# An antibody Fv against a bacterial YCII-related domain

A glutamate projects from an alanine-rich helix at this site, offering a negative charge among small nonpolar side chains. It belongs to the target, a bacterial YCII-related domain-containing protein, and the surrounding surface includes a second helical stretch, two loops and a strand.

Target sequence: MYILLLTYTAPLEAVDAELEAHKVWVGEHFATGAFVLAGRRVPRSGGFILATGLAREALDRIIAADPFVTAGVAVYDVYEVAPTKAADALKGLLPAD

Starting antibody: VH: QVQLVQSGAEVKKPGSSVKVSCKASGGNANIRAISWVRQAPGQGLEWMGWIFSRAGLTNYAQKFQGRVIITADESSNTAYMELNSLKSEDTAVYYCAKFVSLRVVSSGGSSVNVLGIWGQGTMVTVSS VL: DIVLTQTPLSLPVSLGDQASISCRSSQSLLDSKGNTYLHWYLQKPGQSPKLLIYKVSNRFSGVPDRFSGSGSGTDFTLKISRVEAEDLGVYFCSQDTKNAIYTFGAGTKLELK

In silico complex, binder last:
């Protein structure tokens, strides 16, 4: 499982111009099950995504295609994590053992 | 790989204008964020401004405010820099440069956008 | 207005020497999130600038490990552990701490004695 932290690197006006394309990209990876949770950082400075069920190389290709990345308005920080505890609604994210 | 190819050298008279083009090609090339930098002969690098083309947002260095116009045409993957009211001290090589997203290995796994792809430069000579 | 001051402006060397180039900022480059966007470029004669080091200490792809960057706050250093002929040219530090507004140092010319 991966924690993706997104940080804006350009003025918010430039970020907002890419936002519609970014939302389409996010929706595509929710549809495949690669993304399982996403949200905005508070105060507004970027976002986060929880990604699962893929190798790091595949995740890197997905990230490289984010319209925010291709437009140069944001960057990602990627942490690989192994979940050890989850509330009942999220137990499907735990390893099978 | 992404490449930036600029228009050819130009010779201009004082008081005229120049418009330099910068075309992105290769890979998933785009001109959505382009900076312009110049270098007078024997001098250092001087940032002129940038454009975020989808937003139509520009920012110019104070020295060039009122004389420089940076534009982009996303349909042709081409950015432009126009410098008006040319003076002899505007004689320089003009570069376009594009941000690349790079991983930071040593400081908490963050990435950075940095000017990593540069055009070949366009010599503009201003003389009578 | 951030000013970057490089020293020395000219650095004569012999091949195989260790070289050290300083970049000092007129104000701290540490942003409110703890980041420092200081970069180093090499411009070889007749060429465009090439990225060497980004965010203080990170080598760009294809840059040899004899290049290293360090520093914090206002004081930054580029080191070359063993100068080779291909390293000759002008070195620039740059910063873009806010809104992608770039400033550059005046450059340091690395040249043969």
């Amino acid at each position: 499982m991966y924690i993706l932290l997104l940080t804006y690197t350009a003025p918010l006006e430039a970020v907002d111009a890419e936002l519609e394309a970014h939302k389409v990209w996010v929706g595509e990876h929710f549809a495949t099950g690669a993304f399982v949770l996403a949200g905005r950082r508070v105060p507004r400075s970027g976002g986060f995504i929880l990604a699962t069920g893929l190798a790091r190389e595949a995740l890197d290709r997905i990230i490289a295609a984010d319209p925010f990345v291709t437009a140069g308005v944001a960057v990602y920080d990627v942490y690989e994590v192994a979940p050890t505890k989850a509330a009942d609604a999220l137990k499907g994210l735990l390893p099978a053992d | 790989q992404v490449q930036l190819v600029q228009s050819g050298a130009e010779v201009k008279k004082p008081g005229s204008s120049v418009k330099v083009s910068c075309k992105a090609s290769g890979g998933n090339a785009n001109i959505r964020a382009i900076s312009w930098v110049r270098q007078a002969p024997g001098q250092g690098l001087e940032w002129m401004g940038w454009i975020f083309s989808r937003a139509g947002l520009t920012n110019y260095a104070q020295k060039f405010q009122g004389r420089v116009i940076i534009t982009a045409d996303e349909s042709s993957n081409t950015a432009y820099m126009e410098l008006n009211s040319l003076k002899s001290e505007d004689t320089a090589v003009y570069y376009c440069a594009k941000f690349v997203s790079l991983r930071v290995v040593s400081s908490g796994g963050s990435s950075v956008n940095v000017l990593g792809i540069w055009g070949q430069g366009t010599m503009v000579t201003v003389s009578s | 207005d951030i000013v970057l001051t490089q020293t020395p402006l000219s650095l004569p060397v012999s091949l195989g020497d260790q070289a050290s180039i300083s970049c000092r900022s007129s104000q701290s480059l540490l942003d409110s999130k703890g980041n420092t966007y200081l970069h180093w470029y090499l411009q070889k004669p007749g060429q465009s600038p090439k990225l060497l080091i980004y965010k203080v200490s990170n080598r760009f792809s294809g840059v040899p490990d004899r290049f290293s960057g360090s520093g914090s706050g206002t004081d930054f250093t580029l080191k070359i552990s063993r100068v080779e002929a291909e390293d000759l040219g002008v070195y620039f530090c740059s910063q873009d701490t806010k809104n992608a507004i770039y400033t550059f140092g005046a450059g340091t010319k690395l040249e043969l004695k």

The structures here are computed, and each verdict rests on a prediction of the interface rather than on a measured affinity. Antibody residues are marked HC (heavy chain) or LC (light chain) and numbered sequentially along each chain. Every candidate is built on the incumbent, the best design so far, and compared with it.

## CDR-H1 and CDR-H3 at the target's loops and helices

The first candidate has serine in place of HC Arg32 and leucine in place of LC Lys33. The arginine forms a salt bridge with target Glu18, hydrogen-bonds to Thr70 and lies against Ala71, while the lysine only grazes target Thr7 and Ser45. Predicted affinity is far lower, and the model finds no reliable placement for the antibody. Serine is too short and uncharged to do the arginine's job, a plausible cause, though the leucine may contribute.

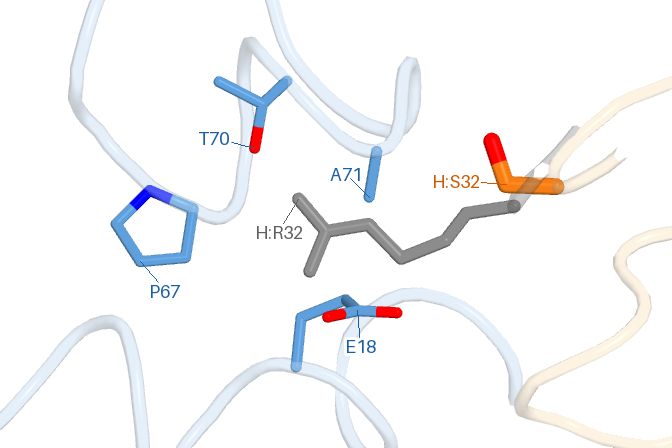
Serine in place of HC Arg32 near target Glu18, Thr70 and Ala71, with the old side chain gray, the new one orange and target residues blue. In every panel, a dashed line is a polar contact in that particular model; the description keeps to bonds found in a majority of the models.

In CDR-H3, a candidate puts arginine in place of HC Phe99, glycine in place of HC Ser107 and proline in place of HC Gly108. The first two old residues have no lasting target contact, and the third brushes target Tyr79. The candidate is predicted to bind better and becomes the incumbent. HC Arg99 hydrogen-bonds to the side chain of target Thr9 and the backbones of Thr9 and Gly72, while HC Asn113 gives up its own bond to Gly72. HC Pro108 rests against target Tyr79, and HC Gly107 makes no steady contact. Arginine's several donors suit exposed backbone carbonyls, but the credit cannot be divided among the three replacements.

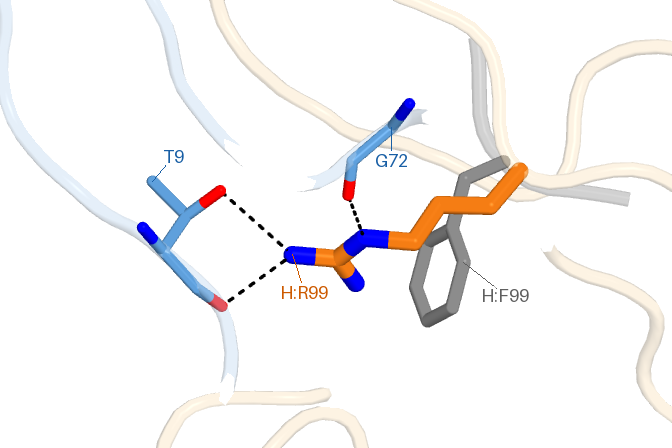
Arginine in place of HC Phe99, with target Thr9 and Gly72.

Next comes arginine in place of HC Asn30, which hydrogen-bonds to the backbone of target Thr70. This replacement is predicted to weaken binding. The arginine finds no steady partner, so a bond is lost with nothing in return. Nearby HC Arg32 already occupies target Glu18 and Thr70, which may leave a second arginine nowhere to settle.

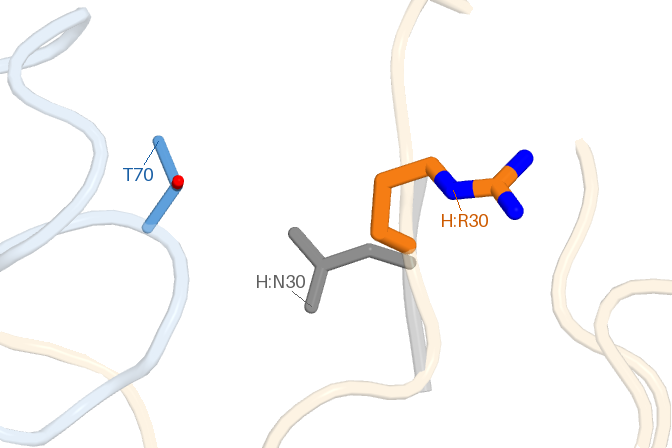
Arginine in place of HC Asn30, with target Thr70.

## CDR-H2 and its neighbours along the glutamate helix

One candidate combines serine in place of HC Arg54, methionine in place of HC Ala55 and asparagine in place of HC Ser101. HC Arg54 lies along target Ala17 and pairs with Glu18, HC Ala55 sits against target Glu13, and HC Ser101 skims target Val69 and Val75. The set is predicted to be strongly deleterious, and no dependable arrangement of the complex emerges. Losing the salt bridge and crowding the helix with methionine are both possible reasons.

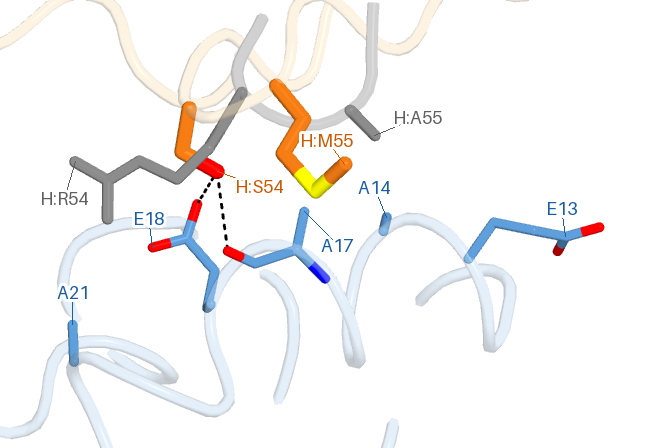
Serine in place of HC Arg54 and methionine in place of HC Ala55, along target Glu13, Ala14, Ala17 and Glu18.

Another has valine in place of HC Phe52, tryptophan in place of HC Pro108 and glutamine in place of LC Lys33. The phenylalanine covers target Ala10, Ala14 and Val73, the proline meets target Tyr79, and the lysine lies near the like charge of target Arg41. It is predicted to bind much worse, with its position on the target left uncertain. Valine probably cannot span the nonpolar patch as a ring does, although the bulky tryptophan could also be responsible.

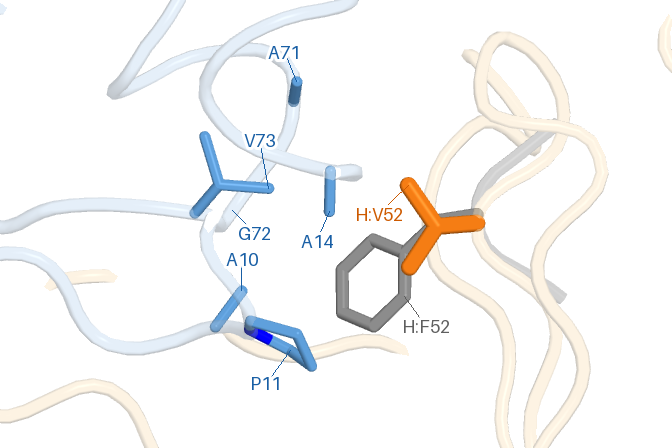
Valine in place of HC Phe52, with target Ala10, Pro11, Ala14 and Val73.

Glutamine in place of HC Asn30, leucine in place of HC Arg32 and leucine in place of HC Ser101 come together. The old residues supply, respectively, the bond to the target's Thr70 backbone, the polar links to Glu18 and Thr70, and light contact with Val69 and Val75. Predicted affinity is lower. HC Leu32 settles against target Thr70 and Ala71, HC Leu101 against both valines, and LC Asn99 against target Pro11, but HC Gln30 hardly reaches Thr70. CDR-H2 loses some helix contact, and HC Arg103 loses a salt bridge to target Asp60. The added nonpolar contact apparently does not repay the lost polar bonds.

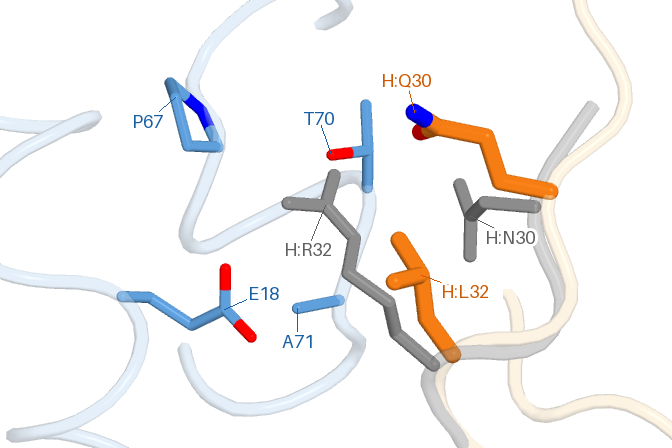
Leucine in place of HC Arg32 and glutamine in place of HC Asn30, with target Glu18, Thr70 and Ala71.

The following candidate carries proline in place of HC Ala55, next to target Glu13, and tyrosine in place of HC Arg99, which bonds to target Thr9 and Gly72. The pair is predicted to be harmful. Proline keeps the Glu13 contact, but tyrosine holds on to nothing. HC Ser110 gains a backbone bond to target Val78, while HC Arg32 loses its bond to Thr70 and HC Arg54 lies less closely on the helix. Like the original phenylalanine, tyrosine seems a poor match for the target's loop backbone, though the proline's effect is not separated.

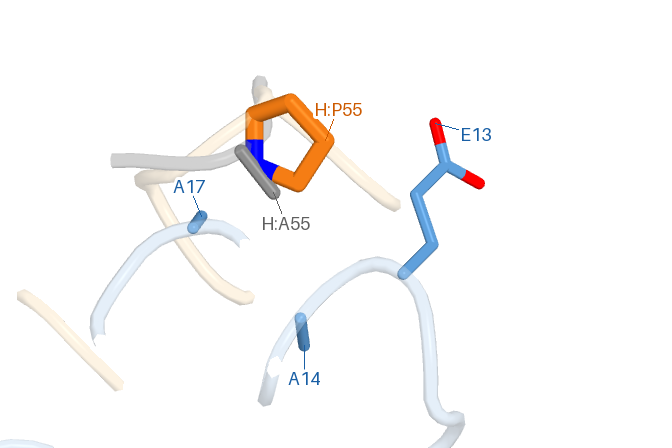
Proline in place of HC Ala55, with target Glu13, Ala14 and Ala17.

Methionine in place of HC Arg32 is then paired with tyrosine in place of HC Leu57. The arginine engages target Glu18, Thr70 and Ala71, and the leucine lies on target Pro11 and Glu13. Binding is predicted to be much weaker, and the model cannot settle on a complex. Methionine offers length without arginine's charge or donors, and tyrosine may be too large beside Pro11.

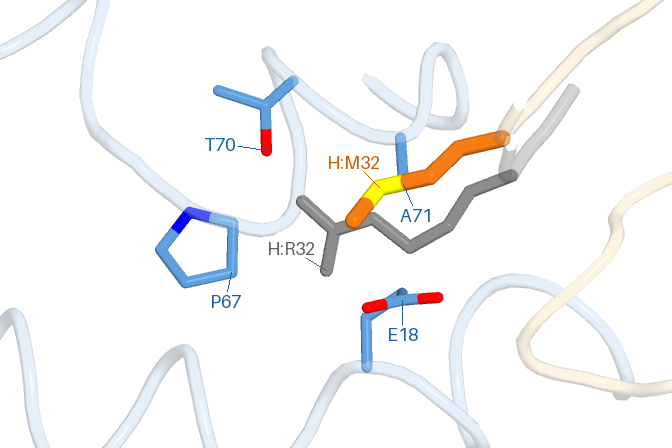
Methionine in place of HC Arg32, with target Glu18, Pro67, Thr70 and Ala71.

## The rim and the charged contacts

Aspartate in place of LC Lys33 reverses a charge that sits near target Arg41. The replacement is predicted to be neutral, and the incumbent stays. The aspartate gains no steady contact, and HC Ala55 slips off target Glu13. This rim position probably lies too far out for its charge to matter much.

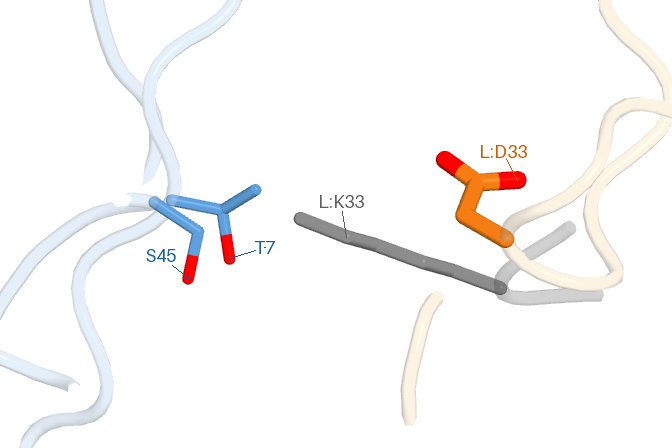
Aspartate in place of LC Lys33, with target Thr7 and Ser45.

The next candidate takes valine in place of HC Ala55, tyrosine in place of HC Arg99 and lysine in place of HC Arg103. The alanine touches target Glu13, HC Arg99 bonds to target Thr9 and Gly72, and HC Arg103 pairs with target Asp60, close to Arg56. It is predicted to bind far worse, and no trustworthy binding geometry results. Lysine keeps the charge, so the loss of HC Arg99 is a natural suspect, but any of the three could contribute.

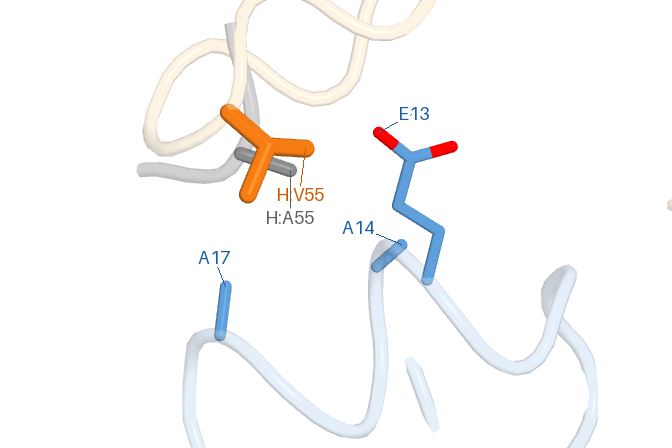
Valine in place of HC Ala55, with target Glu13, Ala14 and Ala17.

Glycine in place of HC Arg32 is combined with aspartate in place of LC Lys33. Again the arginine holds target Glu18, Thr70 and Ala71, and the lysine sits near target Arg41. Predicted affinity is higher, and both replacements pass into the new incumbent. Glycine itself only brushes Thr70 and Ala71, but HC Ala33 now makes a backbone-to-backbone hydrogen bond with target Ala71. HC Asn30 closes onto target Thr70 and HC Ser111 gains a bond to target Asp77, while HC Ala55 leaves Glu13.

Because the aspartate alone is predicted to be neutral and still has no steady contact, glycine is the likely source of the gain. Its small size and flexible backbone may let CDR-H1 settle closer. Serine, leucine and methionine give up the salt bridge without offering that freedom.

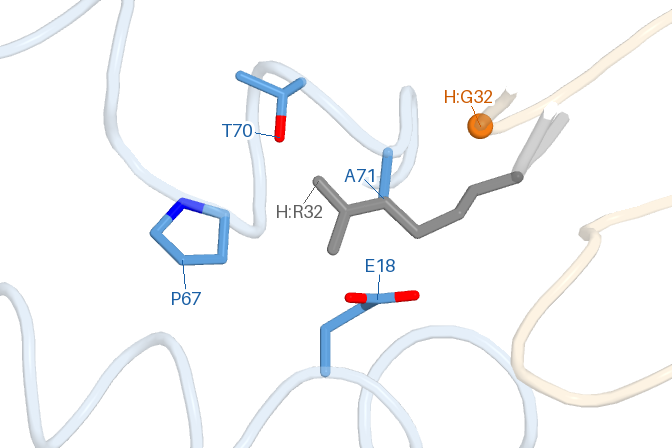
Glycine in place of HC Arg32, with target Glu18, Pro67, Thr70 and Ala71.

## Around target Glu18, Thr70 and Ala71

A candidate puts arginine in place of HC Asn28, which grazes target Ala64, Ala65 and Thr70, and leucine in place of HC Arg54, which lies on target Ala17 and pairs with Glu18. Together they are predicted to weaken binding greatly. HC Arg28 finds no stable contact. HC Leu54 still covers Ala17 and Glu18 but cannot form a salt bridge. With HC Arg32 already gone, leaving the glutamate without a positive partner is the likely cost.

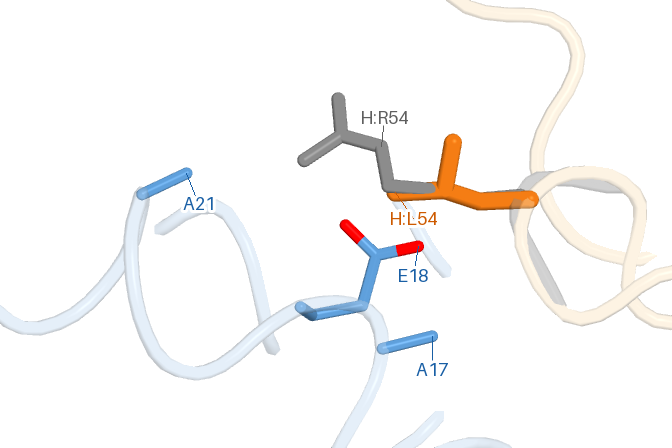
Leucine in place of HC Arg54, with target Ala17, Glu18 and Ala21.

Arginine in place of HC Asn30 returns, now alongside HC Gly32. Here the asparagine both touches target Thr70 and bonds to its backbone. The replacement is predicted to be beneficial and joins the incumbent. HC Arg30 forms a salt bridge with target Glu18, hydrogen-bonds to Thr70 and the backbone of Pro67, and lies against Thr70 and Ala71. It appears to take over the role that HC Arg32 vacated, which would explain why the same replacement is predicted to be harmful while that arginine is present.

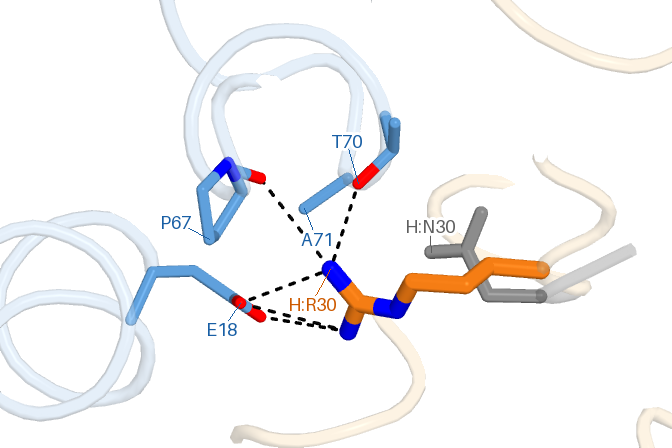
Arginine in place of HC Asn30, with target Glu18, Pro67, Thr70 and Ala71.

Proline in place of HC Ala33 alters the residue whose backbone bonds to that of target Ala71. On its own it is predicted to be severely deleterious, and the antibody can no longer be placed with any certainty. Proline lacks an amide hydrogen and restricts the backbone, so it probably breaks this bond or distorts the loop.

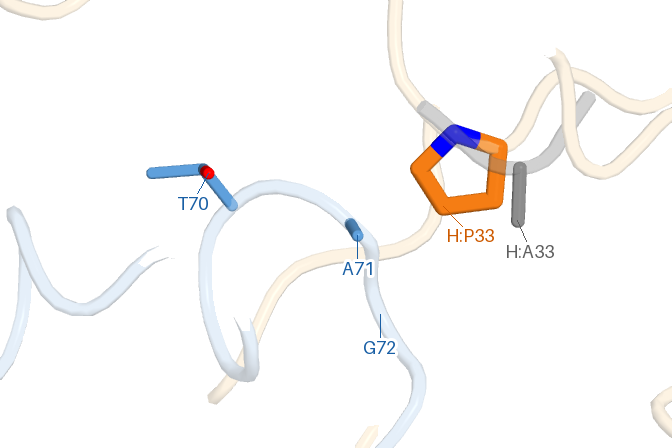
Proline in place of HC Ala33, with target Thr70, Ala71 and Gly72.

## CDR-H3 on the target strand

Asparagine in place of HC Ser111 comes with methionine in place of HC Gly32 and histidine in place of LC Asn99. The serine lies on target Val75 and bonds to Asp77 and the backbone of Tyr76. The glycine skims target Thr70 and Ala71, and LC Asn99 has no steady contact. This candidate is predicted to bind much worse. HC Asn111 keeps only the Val75 contact, HC Met32 meets target Ala71, and LC His99 meets target Pro11. HC Arg30 loses its salt bridge and hydrogen bonds, perhaps because methionine takes the room it needs. Two polar networks fail together, so neither can take all the blame.

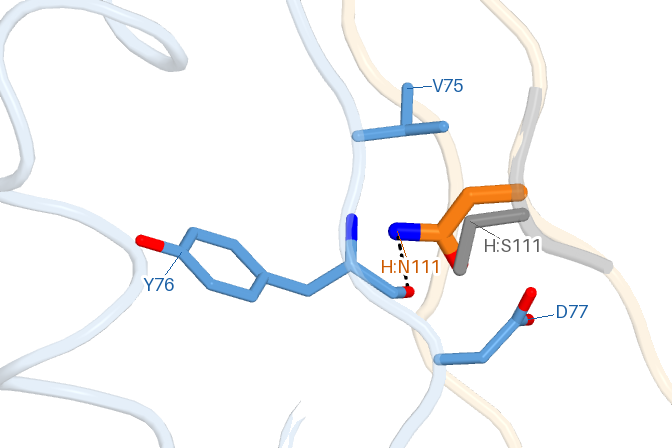
Asparagine in place of HC Ser111, with target Val75, Tyr76 and Asp77.

A further candidate has isoleucine in place of HC Arg54, histidine in place of HC Gly109 and glycine in place of HC Ser111. The arginine engages target Ala17 and Glu18, the glycine just reaches target Asp77, and the serine holds target Val75, Tyr76 and Asp77. Predicted affinity is far lower. Isoleucine keeps the helix contact without the salt bridge, and histidine still only grazes Asp77. HC Gly111 retains just a bond from its backbone to Asp77, and HC Ser110 adds a bond to the same residue. The likely cost is the combined loss of the arginine's charge and the serine's hold on the strand.

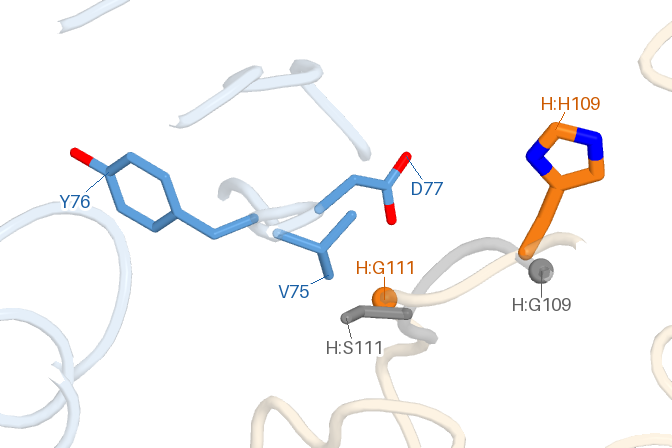
Glycine in place of HC Ser111 and histidine in place of HC Gly109, with target Val75, Tyr76 and Asp77.

## The interface as a whole

The best design carries HC Arg30, Gly32, Arg99, Gly107 and Pro108, together with LC Asp33. It is predicted to bind far better than the starting antibody, and its modelled interface is well defined.

Final antibody: VH: QVQLVQSGAEVKKPGSSVKVSCKASGGNARIGAISWVRQAPGQGLEWMGWIFSRAGLTNYAQKFQGRVIITADESSNTAYMELNSLKSEDTAVYYCAKRVSLRVVSGPGSSVNVLGIWGQGTMVTVSS VL: DIVLTQTPLSLPVSLGDQASISCRSSQSLLDSDGNTYLHWYLQKPGQSPKLLIYKVSNRFSGVPDRFSGSGSGTDFTLKISRVEAEDLGVYFCSQDTKNAIYTFGAGTKLELK

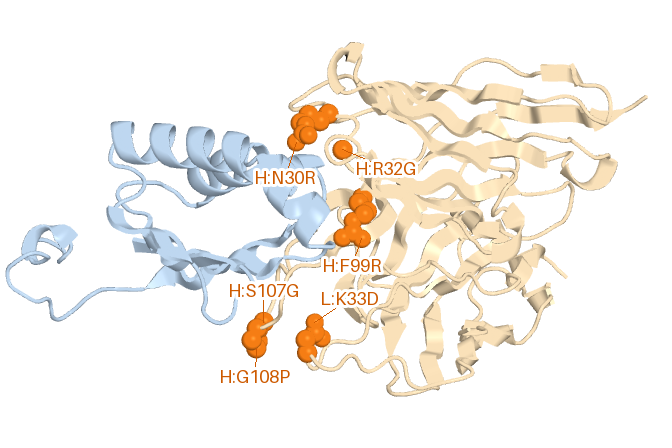
The whole final complex, with the target pale blue, the antibody pale orange and side chains that differ from the start as orange spheres.

The predictions favor a heavy-chain interface with arginines at HC 30 and 54 paired with target Glu18. Arginine at HC 30 is favored when HC 32 is glycine, and HC 33 should keep a backbone free to bond with target Ala71. In CDR-H3, they favor arginine at HC 99 for target Thr9 and Gly72, arginine at HC 103 for Asp60, and a small hydroxyl side chain at HC 111 for the strand from Val75 to Asp77. In CDR-H2, they favor an aromatic ring at HC 52 over target Ala10, Pro11, Ala14 and Val73, with alanine at HC 55 and leucine at HC 57. The evidence for HC 52, 54, 55, 57, 99, 103 and 111 comes only from combined replacements and is less certain.

The predictions disfavor proline at HC 33, arginines at both HC 30 and 32, and trading salt bridges or hydrogen bonds for nonpolar bulk. The charge at LC 33 appears to matter little.